The starting design was an 80-residue minibinder against a type II toxin-antitoxin system RelE/ParE family toxin.

Target sequence: MKREIIAYKGYFKEFFENLDAGTQDKILYVLMLLQTQDRIPLKFMRLIEEGLYELRIEYQSNIYRIFFCFDEGRIVILFNGFQKKTEKTPKKEIDKAKILRKEYYGSKNK

Starting binder sequence: DEIFEFLINQGAKKDPGYKETVEKFKKLMGSEESRKKFDDVLAELYPEISGIEDEYEKGFRTFQLIKNPEILKDLVDALQ

Structure prediction before any mutation:
Amino acid sequence: MKREIIAYKGYFKEFFENLDAGTQDKILYVLMLLQTQDRIPLKFMRLIEEGLYELRIEYQSNIYRIFFCFDEGRIVILFNGFQKKTEKTPKKEIDKAKILRKEYYGSKNK
Amino acid sequence: DEIFEFLINQGAKKDPGYKETVEKFKKLMGSEESRKKFDDVLAELYPEISGIEDEYEKGFRTFQLIKNPEILKDLVDALQ
């Protein structure tokens, strides 16, 4: 196992629980790759800005994105997710992920 | 670990040996050498999945397949 995955509060859970079983299976499969592979193919992840990434999930012509960051090198922290309806990732969702990441790092000192 | 815990919970309801079977299979998913042997077994038992050219799509379809405890047992038995 190359990485440990944790979810910050309930954001990922709420997103995940509202998805159909097939989509859930696809997300879990990609998370397994993230846990076990030395290198993650760029088709499954994209750098948004320094320290913030998105997982890229496609299932049955539907497109999903899950924001995450790394902590202490080997920990992955999952934040919000959404279904992508347009060609571009909504700035609103990116801004939300930035806020959650700031909260996560802030809470480690408190 | 979440994925394998999910599989174990689902299989334990129907087959007490499923956890042991998942543990055996878990090791296979982490090795390219073991994956080749698994591809041969998959081609024999599930040619519709084995014929998929994209390795990640094949891996996803295989993941969905092994959620069935009876199917996973057959696959592990074929690997042994």
């Amino acid at each position: 196992m190359k990485r440990e995955i944790i979810a910050y509060k309930g954001y990922f859970k709420e997103f995940f629980e509202n998805l159909d079983a097939g989509t859930q299976d696809k997300i879990l499969y990609v998370l397994m790759l993230l846990q076990t592979q030395d290198r993650i193919p760029l088709k499954f992840m994209r750098l948004i800005e320094e320290g913030l990434y998105e997982l890229r999930i496609e299932y049955q012509s539907n497109i999903y994105r899950i924001f995450f960051c790394f902590d202490e090198g080997r920990i992955v922290i999952l934040f919000n997710g959404f279904q992508k309806k347009t060609e571009k990732t909504p700035k609103k969702e990116i801004d939300k992920a930035k806020i959650l990441r700031k909260e996560y790092y802030g809470s480690k000192n408190k | 670990d979440e994925i394998f815990e999910f599989l174990i919970n689902q299989g334990a309801k129907k087959d007490p040996g499923y956890k042991e079977t998942v543990e055996k299979f878990k090791k296979l998913m982490g090795s390219e050498e073991s994956r080749k042997k698994f591809d041969d077994v998959l081609a024999e038992l599930y040619p519709e999945i084995s014929g998929i050219e994209d390795e990640y799509e094949k891996g996803f379809r295989t993941f969905q397949l092994i959620k069935n405890p009876e199917i996973l047992k057959d696959l592990v038995d074929a690997l042994q």

The binder sat on the target mainly through its helix 5. Binder F60, F63, Q64 and K67 lay along the target helix carrying D25 and Y29, while binder D54 and Y56 reached the target loop around K43. From binder helix 1, I3 touched target M32. All structures and binding effects described here were computed, not measured.

## Candidate 1

The first mutation was D to W at position 1, a binder loop residue with no lasting target contact. The predicted effect was neutral, and the starting design remained the reference. The tryptophan only grazed target I5 and I6, probably burying too little surface to matter.

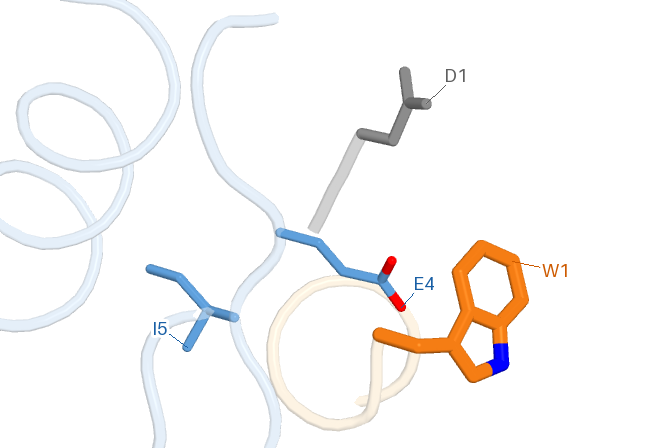
D to W at position 1 near target E4 and I5, with the old binder overlaid on the new pose, the old side chain gray, the new one orange and target residues blue. Dashes in these pictures mark polar contacts in a single prediction; some don't hold up in repeat predictions, and the text doesn't count them.

## Candidate 2

E to A at position 55 shortened a helix 5 residue that brushed target Y29. Predicted affinity was essentially unchanged, and the mutation was not kept. Alanine brushed Y29 too, suggesting that the glutamate contributed little.

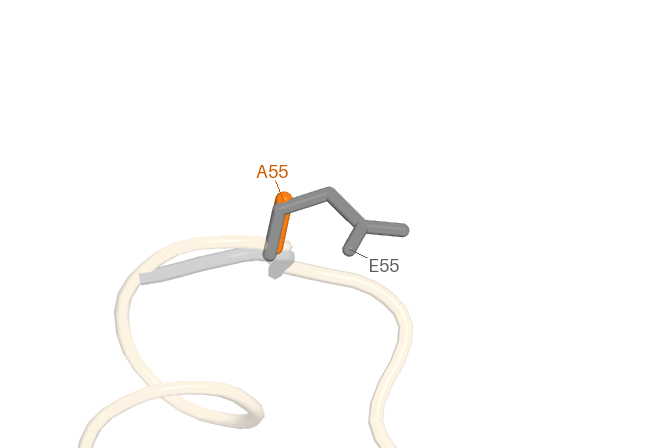
E to A at position 55, with no target residue near enough to draw.

## Candidate 3

Q to Y at position 64 replaced a helix 5 residue resting against target D25. This was predicted to destabilize the complex. The binder could not be placed reliably, so contacts offered no explanation.

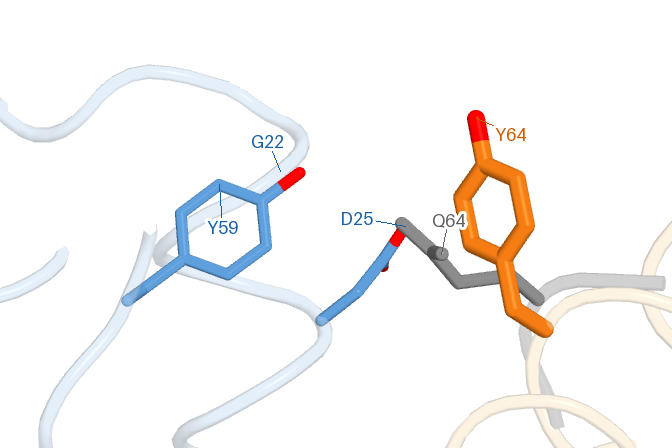
Q to Y at position 64, with target G22, D25 and Y59.

## Candidate 4

F to R at position 60 exchanged a ring nestled among target D25, K26, Y29 and Y59 for a charged chain. The predicted loss was large. No dependable pose emerged, but arginine plausibly suited neither the aromatic neighbors nor the positive K26.

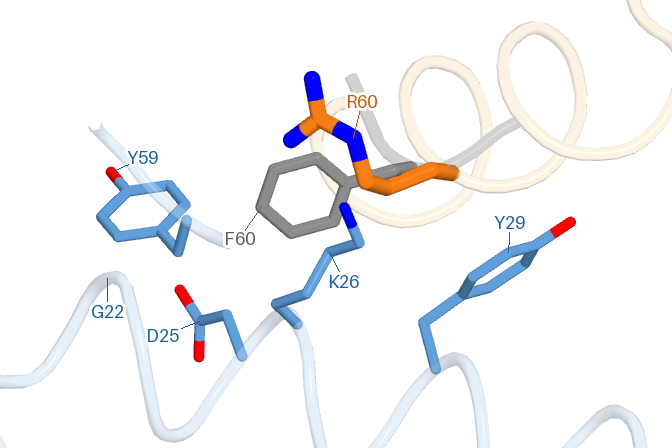
F to R at position 60, with target D25, K26, Y29 and Y59.

## Candidate 5

D to N at position 1 removed the charge from the unengaged first residue. Predicted affinity was higher, and this became the reference. Asparagine settled against target M1. Tryptophan had also removed the charge, so the gain may have depended on the fit of a small polar side chain.

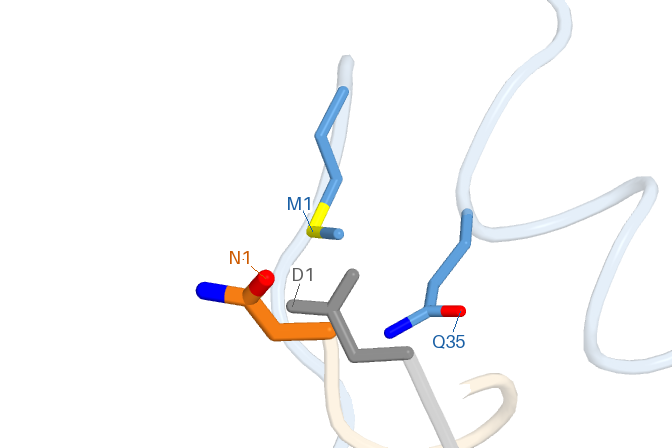
D to N at position 1, with target M1 and Q35.

## Candidate 6

G to F at position 59 came with F to V at position 63, both in helix 5. The glycine had grazed target Y29, and the phenylalanine had covered target D25, L28, Y29 and M32. The pair was predicted to be deleterious.

Binder F59 leaned on target Y29, but V63 found no consistent partner. The pose shifted, and binder Q64 and K67 lost packing against target D25. The added ring apparently could not make up for the one removed.

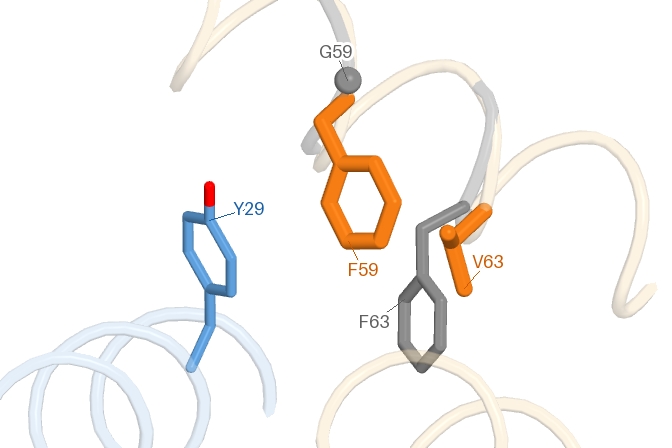
G to F at position 59 and F to V at position 63 near target Y29, with the old binder overlaid on the new pose.

## Candidate 7

The same residues facing target Y29 were mutated again, G to K at position 59 and F to K at position 63. Predicted affinity was much lower. Binder K59 only skimmed that tyrosine and K63 held no contact, despite a new salt bridge nearby between binder E57 and target K26. Lysines were probably poor partners for this largely nonpolar patch.

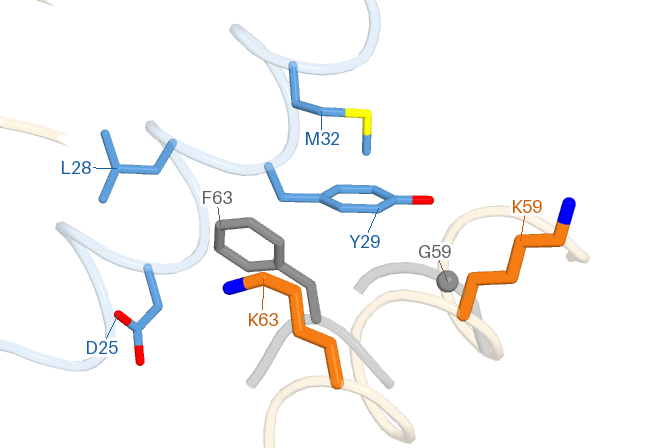
G to K at position 59 and F to K at position 63, with target D25, L28, Y29 and M32.

## Candidate 8

F to E at position 6 was paired with K to M at position 67. In helix 1, binder F6 had touched target F16 and L28, while binder K67 had formed a salt bridge with target D25. The result was a large predicted gain, and both mutations entered the reference.

Binder E6 formed a salt bridge with target K13, and M67 lightly touched target D25 and L28. Binder I3 gained packing against target I5 and F12, plus a backbone-to-backbone hydrogen bond with I5. Better seating of helix 1 was a plausible reason, though neither mutation was tested alone.

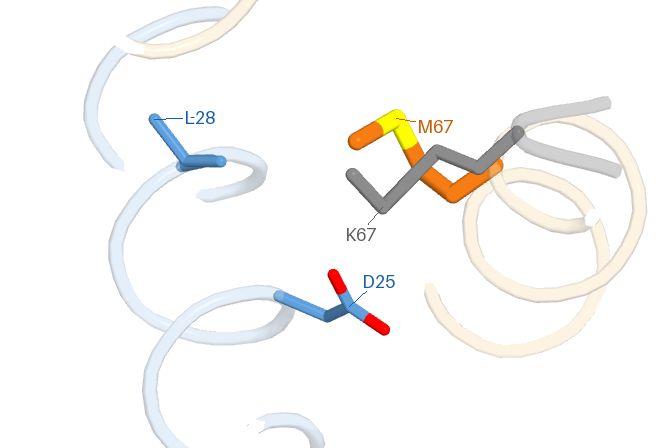
K to M at position 67, with target D25 and L28.

## Candidate 9

Helix 1 received I to F at position 3 and F to H at position 4. The isoleucine had contacted target I5, A7 and F12, and the phenylalanine target L28, M32 and Q35. The predicted effect was negative.

Binder F3 reached target I5, L28 and L31 but lacked the backbone hydrogen bond, and H4 merely brushed target M1 and Q35. The salt bridge to target K13 also disappeared, suggesting that the pair unsettled helix 1.

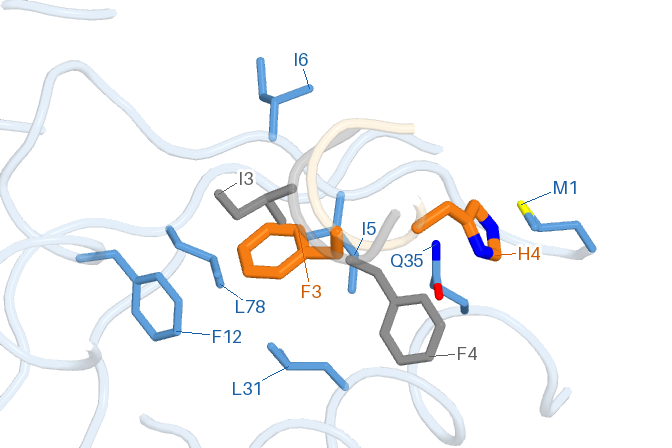
I to F at position 3 and F to H at position 4, with target residues including I5, F12, L31 and Q35.

## Candidate 10

L to R at position 7 altered a helix 1 residue lying against target F12, F16 and L28. It was predicted to stabilize the complex and was carried into the reference.

Arginine kept the L28 contact and formed a salt bridge with target D25, probably supplying the charge partner missing since binder K67 was replaced. Binder I3 let go of target I5, but binder N1 hydrogen-bonded to that residue's backbone, and binder F4 reached target L31.

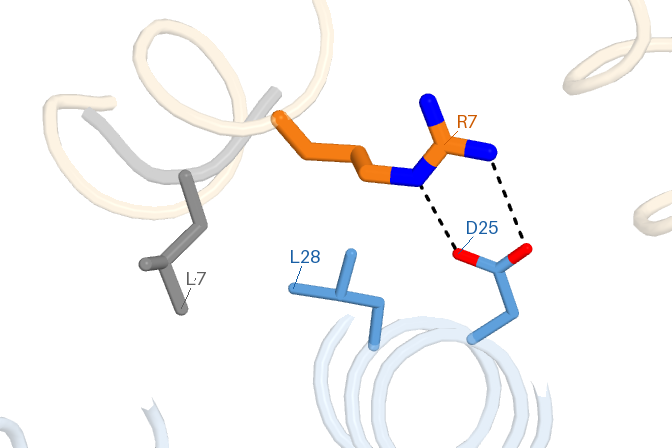
L to R at position 7 near target D25 and L28, with the old binder overlaid on the new pose.

## Candidate 11

R to L at position 7 removed the partner of target D25. Alongside it, Y to E at position 56 replaced a helix 5 ring spanning target L33, P41, K43 and F44. Predicted affinity was lower.

Leucine returned to target F16 and L28. Glutamate touched target F44 and paired with target K43, but binder D54 lost its own bridge to that lysine. Either mutation could have been responsible.

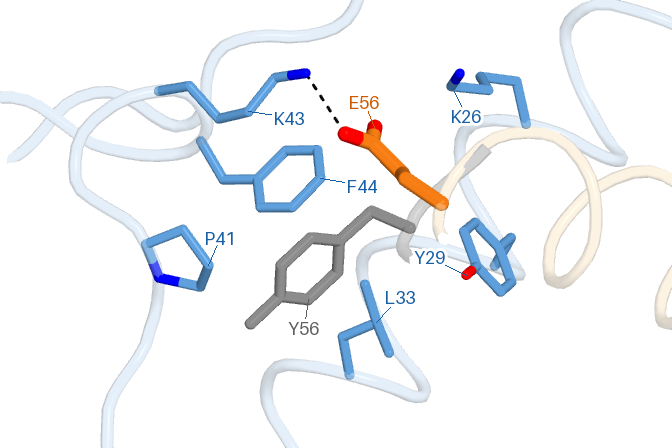
Y to E at position 56, with target residues including L33, P41, K43 and F44.

## Candidate 12

Y to I at position 56 changed only that tyrosine, whose backbone also hydrogen-bonded to target Y29. A predicted loss followed. Isoleucine preserved this bond and touched target P41 and F44, but not L33 or K43, and the binder's D54 salt bridge broke. The branched chain seemed too short to span the site.

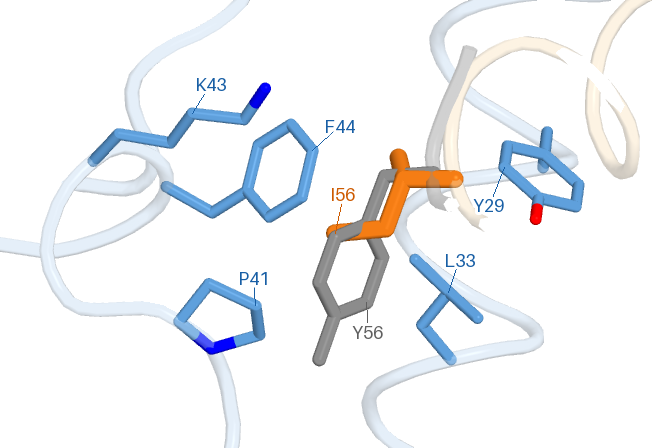
Y to I at position 56, with target Y29, L33, P41, K43 and F44.

## Candidate 13

F to L at position 63 put a smaller hydrophobic residue where the ring had met target D25, L28, Y29 and M32. This was predicted to be deleterious. Leucine retained only Y29, which suggested that the site needed the ring's breadth as well as its hydrophobicity.

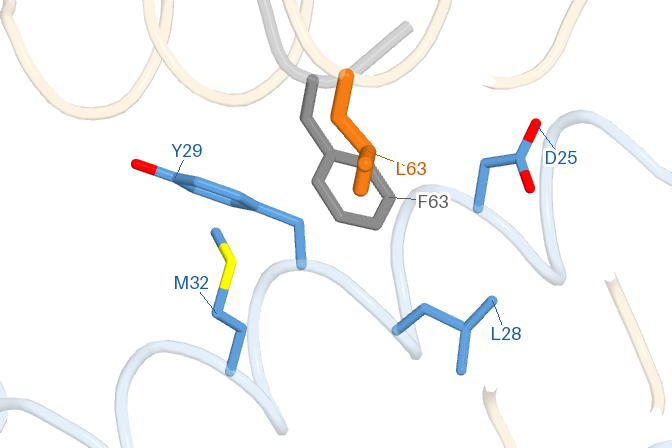
F to L at position 63, with target D25, L28, Y29 and M32.

## Candidate 14

F to I at position 4 accompanied F to R at position 60. The first ring had covered target L28, L31 and M32, and the second target D25, K26, Y29 and Y59. Together the mutations were predicted to destabilize the complex severely.

Isoleucine made only glancing contacts. Arginine lay against target Y29 and K26, bringing like charges together. Repulsion and lost packing likely both contributed.

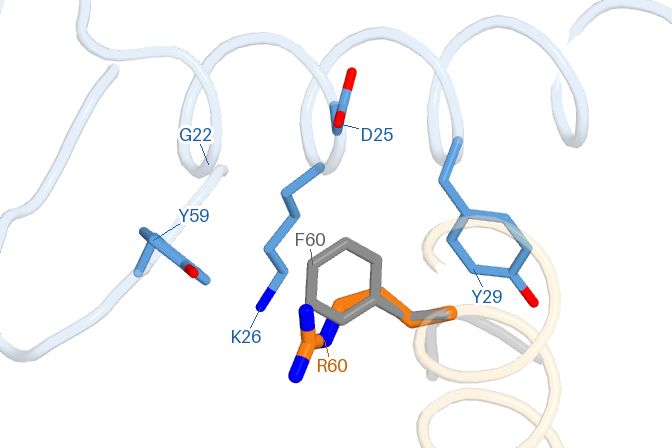
F to R at position 60, with target G22, D25, K26, Y29 and Y59.

## Candidate 15

Q to L at position 10 changed a helix 1 residue that just reached target Q24. The mutation was predicted to be neutral and was not retained. Leucine had no persistent contact, consistent with a position at the edge of the interface.

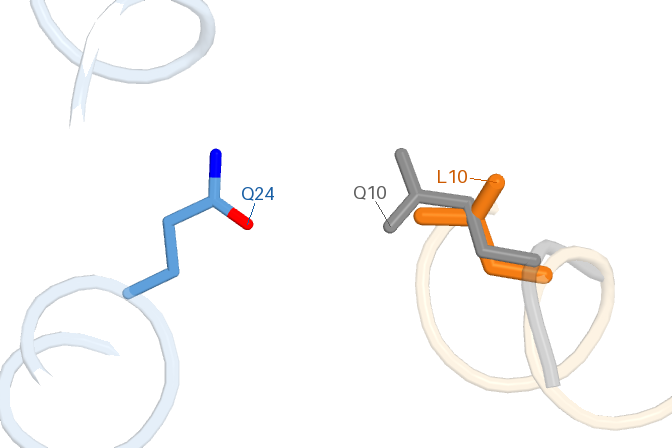
Q to L at position 10, with target Q24.

## Candidate 16

Y to M at position 56 substituted a flexible chain for the ring beside target L33, P41, K43 and F44. The predicted effect was negative. Methionine kept the backbone hydrogen bond to target Y29 but packed only against F44, and the binder's D54 salt bridge was lost again. Like isoleucine, it apparently covered too little surface.

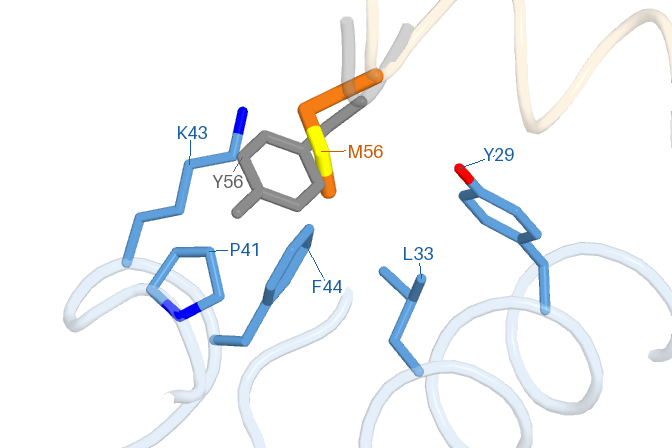
Y to M at position 56, with target Y29, L33, P41, K43 and F44.

## Candidate 17

F to A at position 63 was combined with M to N at position 67. Both old residues had touched target D25, and the ring also target L28, Y29 and M32. Predicted affinity was far lower. Alanine scarcely reached Y29, and asparagine only grazed D25. Losing the ring was a likely cause, given the other mutations at position 63, although the two effects were not separated.

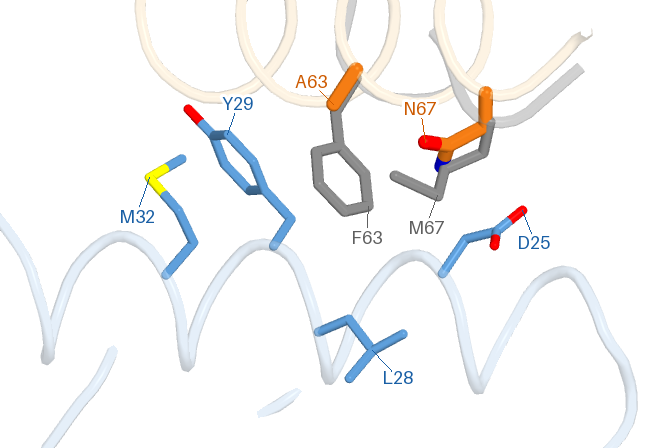
F to A at position 63 and M to N at position 67, with target D25, L28, Y29 and M32.

## Candidate 18

F to R at position 4 placed a charge where the ring had rested on target L28, L31 and M32. It was predicted to be strongly deleterious. Arginine hydrogen-bonded to target Q35 but gave up the nonpolar contacts, and binder N1 lost its bond to target I5. The polar contact was probably a poor trade for the buried hydrophobic surface.

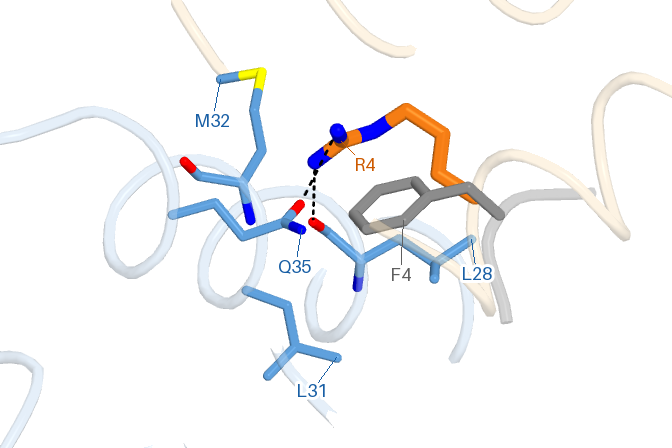
F to R at position 4, with target L28, L31, M32 and Q35.

## The resulting design and the target's preferences

Candidate 10 was the best overall, with much higher predicted affinity than the start and a confidently modelled interface. It carried D to N at position 1, F to E at position 6, L to R at position 7 and K to M at position 67.

Final binder sequence: NEIFEERINQGAKKDPGYKETVEKFKKLMGSEESRKKFDDVLAELYPEISGIEDEYEKGFRTFQLIMNPEILKDLVDALQ

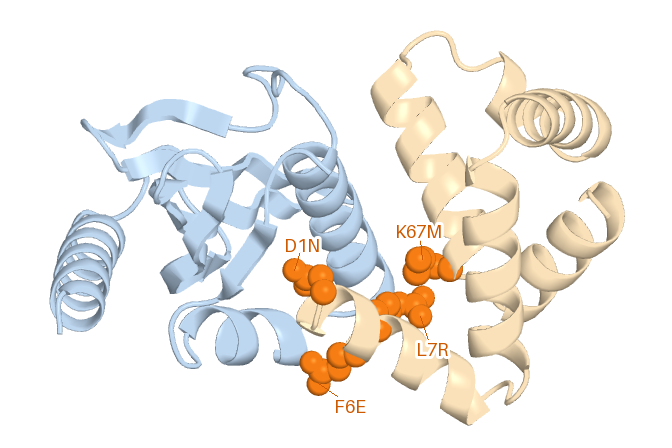
The whole final complex, with the target pale blue, the binder pale orange and side chains that differ from the start as orange spheres.

The predictions favored an aromatic core. Binder F4, F60 and F63 covered the target helix from D25 to M32, while binder Y56 spanned target L33 and the loop holding P41, K43 and F44. Binder I3 added a nonpolar contact with target F12.

Around that core, they favored matched charges: binder R7 with target D25, binder D54 with target K43, and binder E6 with target K13, although E6 was assessed only together with M67. A small, neutral polar residue suited position 1, and positions 10 and 55 tolerated the mutations tried.

The predictions argued against shrinking the core rings, even to other hydrophobic residues, and against tyrosine at position 64. Above all, they disfavored replacing a core phenylalanine with a positive charge, since every candidate that did so showed a large predicted loss.